# Swapping CDR residues in an antibody Fv against a STAS/SEC14 domain protein

The target was a STAS/SEC14 domain-containing protein from Burkholderiales, and the sequence used may represent just one domain of it. The binding site combined a helix bearing both acidic and hydrophobic side chains, a neighbouring strand, and nearby loops.

Target sequence: MGFHVHWENRGVVKRYFGQVSAEELIAPVIATEADPRFDRLRYVINDFLDATSVTFTQADIDEIAACDIGAALTNPRIKVAVVVVQEDVIELVGRYIQASGMAYPTRVFPTIAQARAWVAEPSPGWPVTQL

The binder was an antibody Fv, made of heavy chain (HC) and light chain (LC) variable domains.

Starting design: VH: EVQLVESGGGLVQPGGSLRLSCAASGFDIFYYQMHWVRQAPGKGLEWVASIWQLDFDTYYADSVKGRFTISADTSKNTAYLQMNSLRAEDTAVYYCARAKGMRPLNNELAYWGQGTLVTVSS VL: DIQMTQSPSSLSASVGDRVTITCRASQSISNYLAWYQQKPGKAPKLLIYSASSLQSGVPSRFSGSRSGTDFTLTISSLQPEDFATYYCQQDYSYPLTFGEGTKVEIK

Predicted structure:
Amino acid sequence: MGFHVHWENRGVVKRYFGQVSAEELIAPVIATEADPRFDRLRYVINDFLDATSVTFTQADIDEIAACDIGAALTNPRIKVAVVVVQEDVIELVGRYIQASGMAYPTRVFPTIAQARAWVAEPSPGWPVTQL
Amino acid sequence: EVQLVESGGGLVQPGGSLRLSCAASGFDIFYYQMHWVRQAPGKGLEWVASIWQLDFDTYYADSVKGRFTISADTSKNTAYLQMNSLRAEDTAVYYCARAKGMRPLNNELAYWGQGTLVTVSS
Amino acid sequence: DIQMTQSPSSLSASVGDRVTITCRASQSISNYLAWYQQKPGKAPKLLIYSASSLQSGVPSRFSGSRSGTDFTLTISSLQPEDFATYYCQQDYSYPLTFGEGTKVEIK
């Protein structure tokens, strides 16, 4: 299994490890967005530091982007953090950002600590979240 | 081949404005951190501003914050430095530079343009 | 802000000499340090990245090392084309900061 999903009070941490397929990236997106807890979600942290490969097509990126565009209609206030150092994964994040039109604020970080600091920052016009 | 070509330098009065351009070729500027670095006559290198379109990041040196704006137009593959409220101490050669890779913390400047001279003098 | 203290500010050396230039960071920057060479009227050129990795096309007489917050650029046998000004730069965090430079001159 190439991923693990951990729910927190206002967030989801998705950890990827080993060889990660497009299905393993898409499945947690669909599951998270269908979960009853989705409406109170304020951040997602995608941790790729333990992934050795990630396999995508542009069609897979477009599917994830379409899911998030639709999800933003019902919960528009989610920060998407990506913990990553692999340049190929950063390129795929860039393609996701372009395909989704930045439906959710999305940023990359080299450590989970920096990602957590960012998702905890207040956003203009958003309620202050007590984590 | 990665190339960076700066333009837009010149002579300007204190309080004036200039816009510098950095035309990039051989790569897509959306994916790479782009920087402006300046060098006053006879002085060392000073970082001025950075942009990473992918991460929606901009950063400024304290000496220029509020006066300078870095931006990029990915359709033209060009980065810009809008310089307002110019002062004599802004007189320098301005270099455009690109990071070696597309990583959050590796901002080593592997590619440099030729520089463009900005002179702020009354 | 991370200050980079570079020394010496200048040095005179002969062809064939071993030259050592140092930078000290005011706090830990891991290995996020680069070295640049600049000749008069030219843009800087990257020599060393990640404290000790040699940039493509740079001669092997250049090397970099780290000990804690102290960083060293070494030229093992100075060549005529190596007379230039050298800068260190931390790329650990914004604001990015350079050392003040070391001018290497012919003796």

Numbering runs sequentially along each chain and follows no antibody scheme. None of these binders was made or assayed, so every structure and binding effect below is a prediction.

At the start, CDR-H1 lay against the target helix from Glu91 to Gln98. CDR-H2 spanned the helix and the strand at target Arg107 and Val108, while CDR-H3 reached target Glu87 and Pro110. Each variant was built on and compared with the best design so far, called the template.

## Variant 1: HC F30W and R103Y

HC Phe30 rested against target Gly94, Ile97 and Gln98, and HC Arg103 formed a salt bridge with target Glu87. Predicted binding was far weaker with these swaps, and the template stayed. No reliable binding geometry emerged. Tryptophan may have crowded the helix, and tyrosine could not supply arginine's charge, but the two effects were not separable.

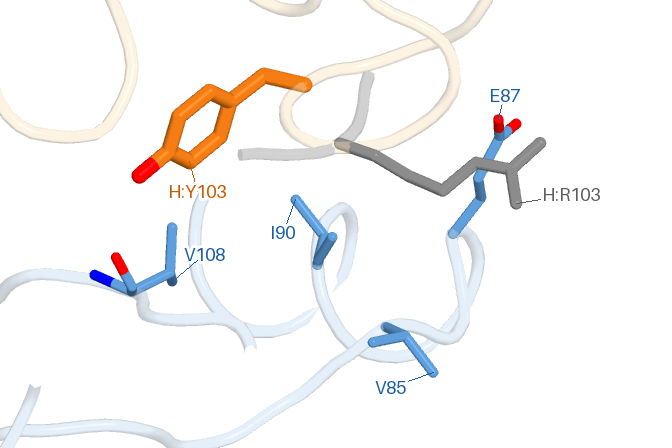
HC R103Y overlaid on the template's pose near target Val85, Glu87 and Ile90, with the old side chain gray, the new one orange and target residues blue. These views use one predicted model apiece and draw its polar contacts as dashes; some don't hold up in repeat predictions, and the text doesn't count them.

## Variant 2: HC F30I, L54I and P104R

HC Phe30 and Leu54 both touched target Gly94, with Leu54 also meeting target Ile90, while HC Pro104 sat against target Pro110. The combination was predicted to destabilize the complex severely and was dropped. The Fv could not be placed with confidence. Isoleucine branches close to the backbone and may have fitted the helix poorly, or losing proline may have loosened CDR-H3.

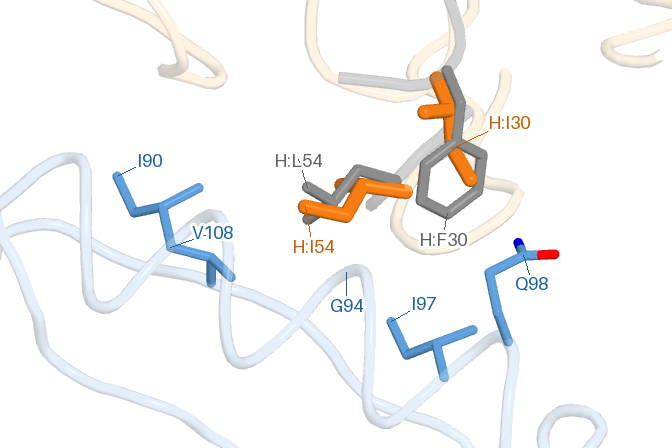
HC L54I and F30I beside target Ile90, Gly94, Ile97, Gln98 and Val108.

## Variant 3: HC W52Y and M102K

HC Trp52 covered target Ile90 and Val108, and HC Met102 lay along target Glu87 and Glu91. This pair gave much weaker predicted binding and was not kept. Its contacts were too uncertain to read. Lysine beside glutamates looks attractive, but charging a packed position can cost more in lost hydration than it returns. The smaller ring at HC 52 could also have contributed.

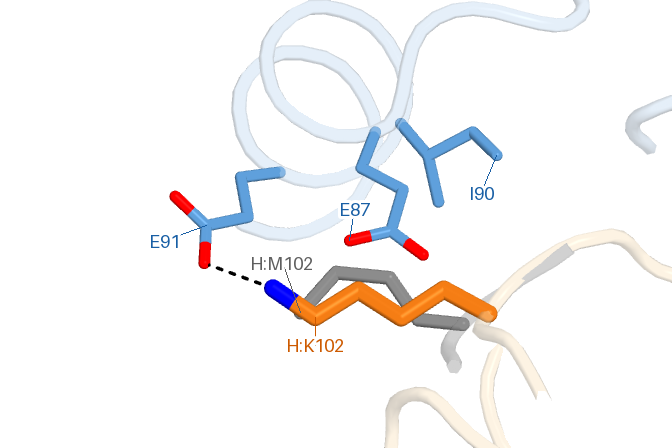
HC M102K with target Glu87, Ile90 and Glu91.

## Variant 4: HC D57E and G101D

HC Asp57 made a salt bridge to target Arg107, whereas HC Gly101 only grazed target Glu87. A large destabilization was predicted, with no dependable pose, so the template was unchanged. Glutamate's extra carbon might have misaligned the salt bridge, and the new aspartate might have been repelled by target Glu87.

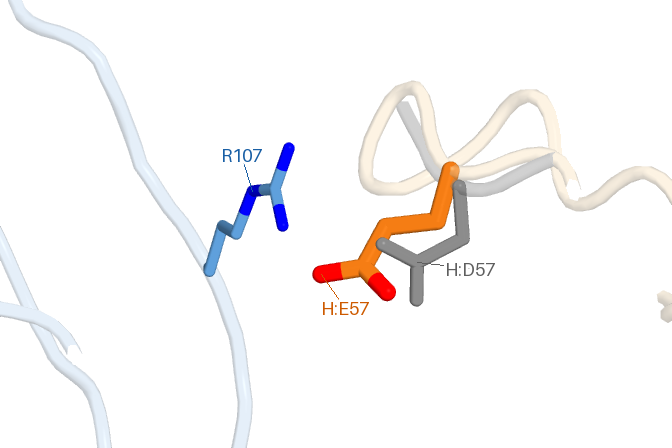
HC D57E overlaid on the template's pose beside target Arg107.

## Variant 5: HC F30N and M102N

Asparagine replaced both HC Phe30, which touched the target helix around Ile97, and HC Met102, which touched it at Glu87 and Glu91. Predicted binding became far weaker, and both swaps were discarded. The bound arrangement was unresolved, but short polar side chains plausibly could not replace the lost nonpolar packing.

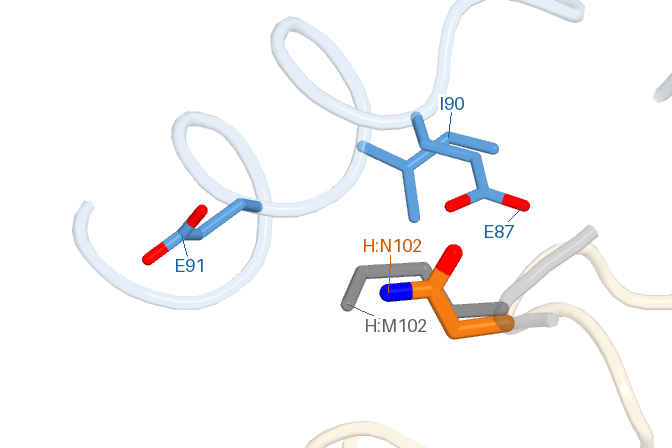
HC M102N superimposed on the template's pose near target Glu87, Ile90 and Glu91.

## Variant 6: HC L54K and L105R

HC Leu54 contacted target Ile90 and Gly94, and HC Leu105 leaned on target Pro110. These swaps were predicted to destabilize the complex greatly, leaving the starting design as the template. There was no trustworthy pose to inspect. One possible cause was that lysine put a charge against a hydrophobic part of the helix.

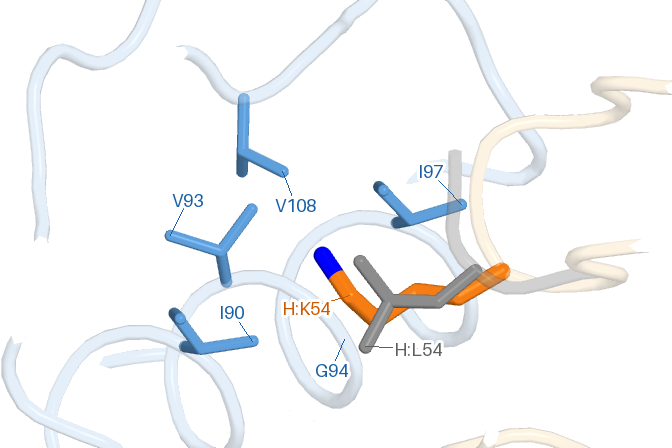
HC L54K overlaid on the template's pose among target Ile90, Val93, Gly94, Ile97 and Val108.

## Variant 7: HC W52Y and D55N

HC Trp52 bridged target Ile90 and Val108. HC Asp55 lay against target Arg107 and Val108 and hydrogen-bonded to the Val108 backbone. Predicted binding was far stronger, and this variant became the template.

HC Tyr52 still touched target Val108, while HC Asn55 kept the Arg107 contact and the backbone bond. Elsewhere, the HC Met102 backbone gained a hydrogen bond to target Glu87. Some packing was lost: HC Phe30 with target Gln98, HC Leu54 with target Ile90, and HC Arg103 with target Glu87.

Asparagine can both donate and accept hydrogen bonds, which may suit a strand's backbone better than a charged aspartate does. Neither swap was tried alone, however. Since W52Y also appeared in variant 3, its company evidently mattered.

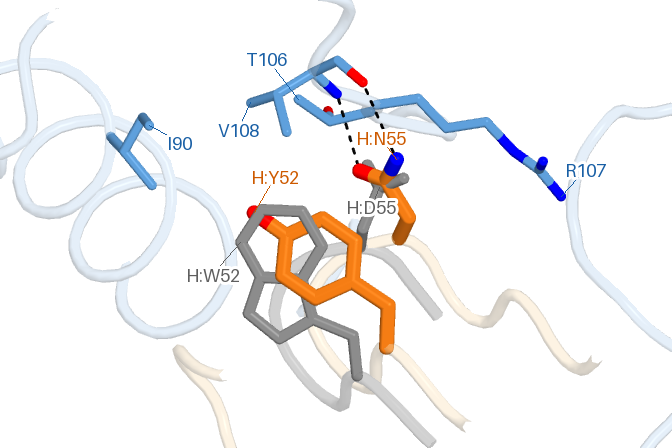
HC D55N and W52Y with target Ile90, Thr106, Arg107 and Val108.

## Variant 8: HC G101T, L105D and E108D

HC Gly101 brushed target Glu87, HC Leu105 touched target Pro110, and HC Glu108 had no consistent partner on the target. Together the swaps were predicted to stabilize the complex, and all three were carried forward. HC Thr101, Asp105 and Asp108 showed essentially the same contact pattern as their predecessors, so the contacts did not explain the gain.

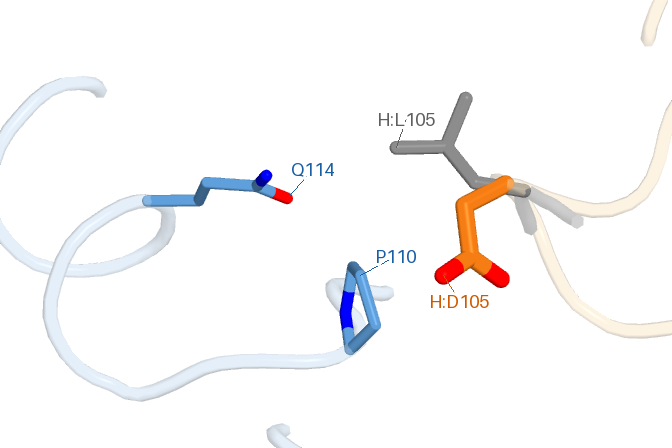
HC L105D near target Pro110 and Gln114.

## Variant 9: HC Q33N and F56Q

HC Gln33 made no lasting contact with the target, and HC Phe56 rested on the target's Met102. Stronger predicted binding made this the new template. HC Asn33 still lacked a steady partner, and HC Gln56 only skimmed the target methionine. Reduced contact did not account for the improvement, though it suggested that the aromatic ring was dispensable.

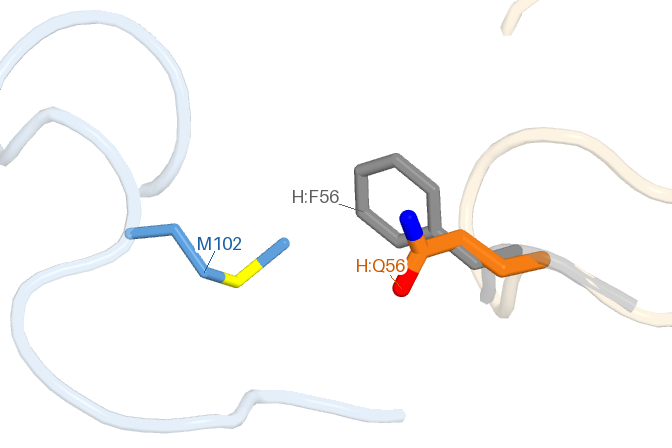
HC F56Q beside target Met102.

## Variant 10: HC Y31L and D105W

In the template, HC Tyr31 covered target Ile90, Glu91 and Gly94 and hydrogen-bonded to the Glu91 backbone. HC Asp105 touched target Pro110. Predicted binding was about the same, so the template was retained.

HC Leu31 kept only the packing against target Glu91, while HC Trp105 spread across target Val108, Phe109 and Pro110. HC Phe30, Leu54 and Gln56 also gained packing against target Gln98, Gly94 and Met102, respectively. These gains may have offset the loss of tyrosine's contacts.

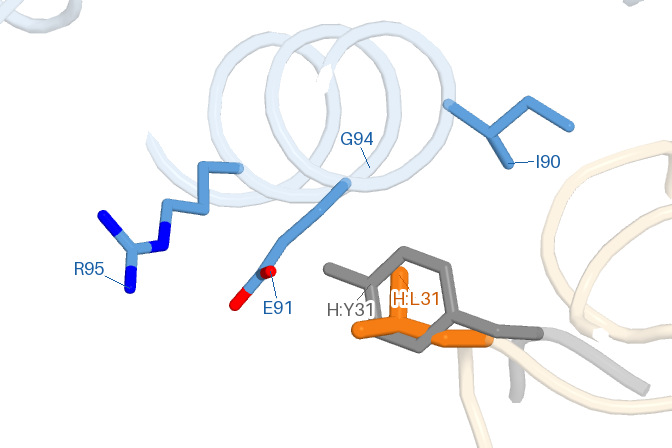
HC Y31L with target Ile90, Glu91, Gly94 and Arg95.

## Variant 11: HC T101V and R103D

HC Thr101 made only glancing contact with target Glu87, and HC Arg103 by now lay against target Val85. The pair was predicted to destabilize the complex and was set aside. HC Val101 remained marginal, HC Asp103 touched target Pro110 instead of Val85, and HC Asp105 gained a hydrogen bond to target Gln114. Reversing the charge near target Glu87 was a plausible cost, although losing threonine's hydroxyl may also have mattered.

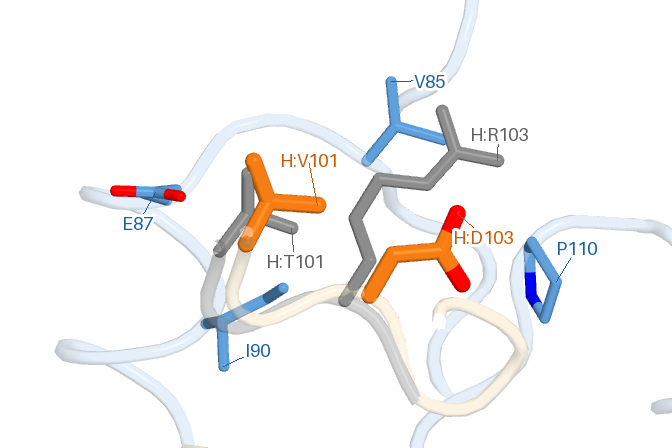
HC R103D and T101V near target Val85, Glu87, Ile90 and Pro110.

## Variant 12: HC M102V and R103M

HC Met102 nestled against target Glu87 and Ile90, with its backbone hydrogen-bonded to Glu87, while HC Arg103 met target Val85. Predicted binding came out weaker, and the template stood. HC Val102 kept the packing but lost the hydrogen bond, and HC Met103 touched target Val85 and Ile90. The added hydrophobic contact apparently did not make up for the missing bond, the missing positive charge, or both.

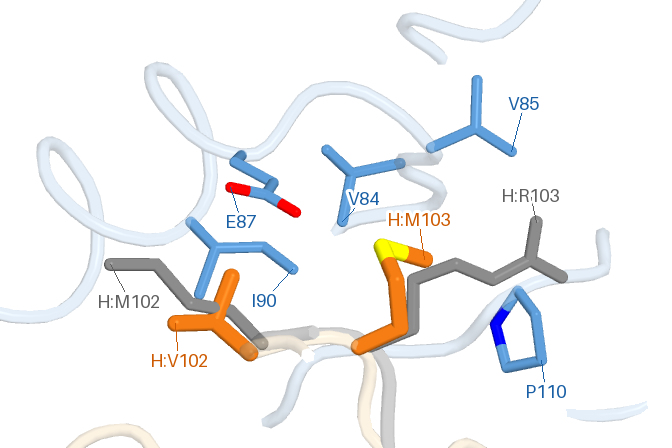
HC M102V and R103M with target Val85, Glu87, Ile90 and Pro110.

## Variant 13: HC D28S, Q56I and K100R

Neither HC Asp28 nor HC Lys100 engaged the target steadily, and HC Gln56 just reached target Met102. The swaps left predicted binding essentially unchanged and were not adopted. HC Ile56 grazed target Met102 and Arg107, while the other new side chains found no regular partner. These positions were probably too peripheral for such changes to matter much.

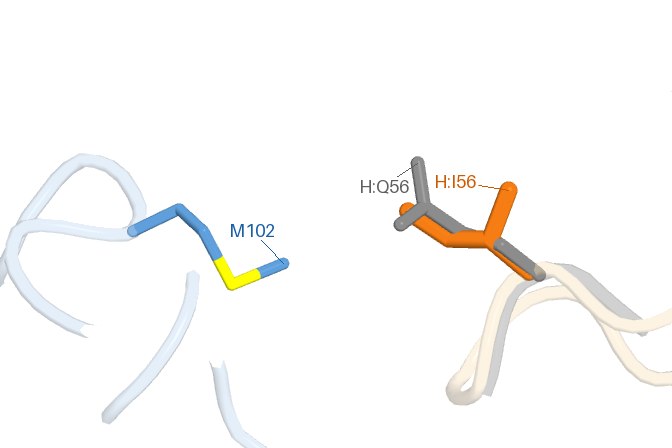
HC Q56I beside target Met102.

## Variant 14: HC N55G and R103Y

HC Asn55 lay against target Arg107, bonded to it through its own backbone, and also hydrogen-bonded to the target Val108 backbone. HC Arg103 touched target Val85. Far weaker predicted binding ruled this variant out, and no credible pose was found. Glycine may have removed a side-chain anchor on the strand and made CDR-H2 more flexible. R103Y also featured in variant 1, though, so it could equally have been responsible.

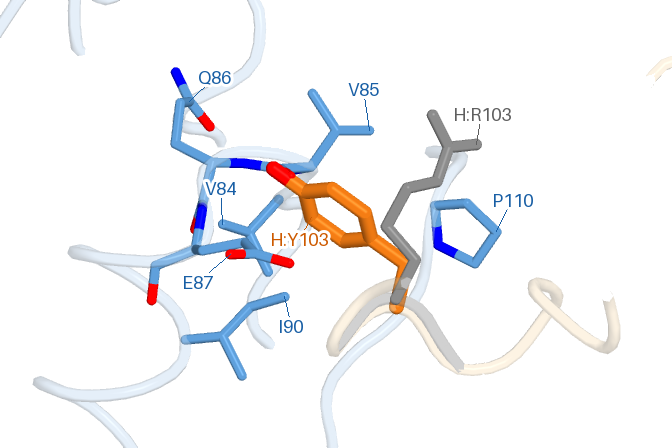
HC R103Y overlaid on the template's pose near target Val85, Gln86, Glu87 and Ile90.

## The best design and what the target wants

Variant 9 was the best design overall, with a confidently modelled interface and far stronger predicted binding than the start. It carried HC Q33N, W52Y, D55N, F56Q, G101T, L105D and E108D, with the LC unchanged.

Final design: VH: EVQLVESGGGLVQPGGSLRLSCAASGFDIFYYNMHWVRQAPGKGLEWVASIYQLNQDTYYADSVKGRFTISADTSKNTAYLQMNSLRAEDTAVYYCARAKTMRPDNNDLAYWGQGTLVTVSS VL: DIQMTQSPSSLSASVGDRVTITCRASQSISNYLAWYQQKPGKAPKLLIYSASSLQSGVPSRFSGSRSGTDFTLTISSLQPEDFATYYCQQDYSYPLTFGEGTKVEIK

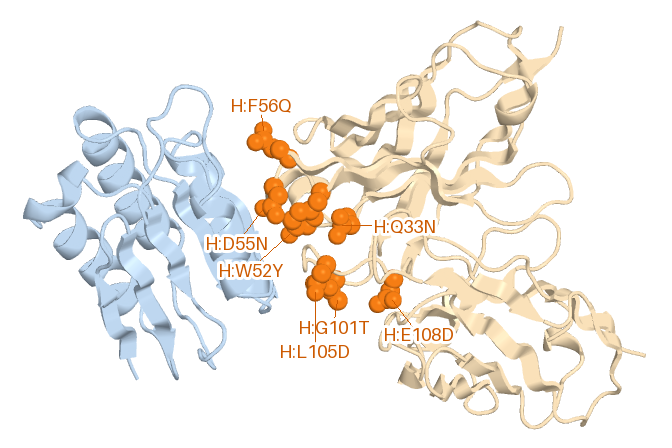
The whole final complex, with the target pale blue, the binder pale orange and side chains that differ from the start as orange spheres.

Along the target helix, the predictions favored aromatic and hydrophobic side chains: HC Phe30 on Gly94 and Ile97, HC Tyr31 around Glu91, and HC Leu54 between Ile97 and the strand's Val108. At the strand, they favored HC Tyr52 together with a neutral, hydrogen-bonding Asn55, and retained HC Asp57 as the partner for target Arg107.

In CDR-H3, the preferred arrangement had HC Met102 on target Glu87 and Ile90 with its backbone bond intact, HC Arg103 on target Val85, and HC Pro104 on target Val108. HC positions 56 and 105 were more permissive, accepting both polar and hydrophobic residues.

The predictions argued against replacing HC Phe30, Leu54, Met102 or Arg103, against glycine at HC 55, and against pairing D57E with G101D. Each warning came from swaps made in combination, so it applies most firmly to those combinations.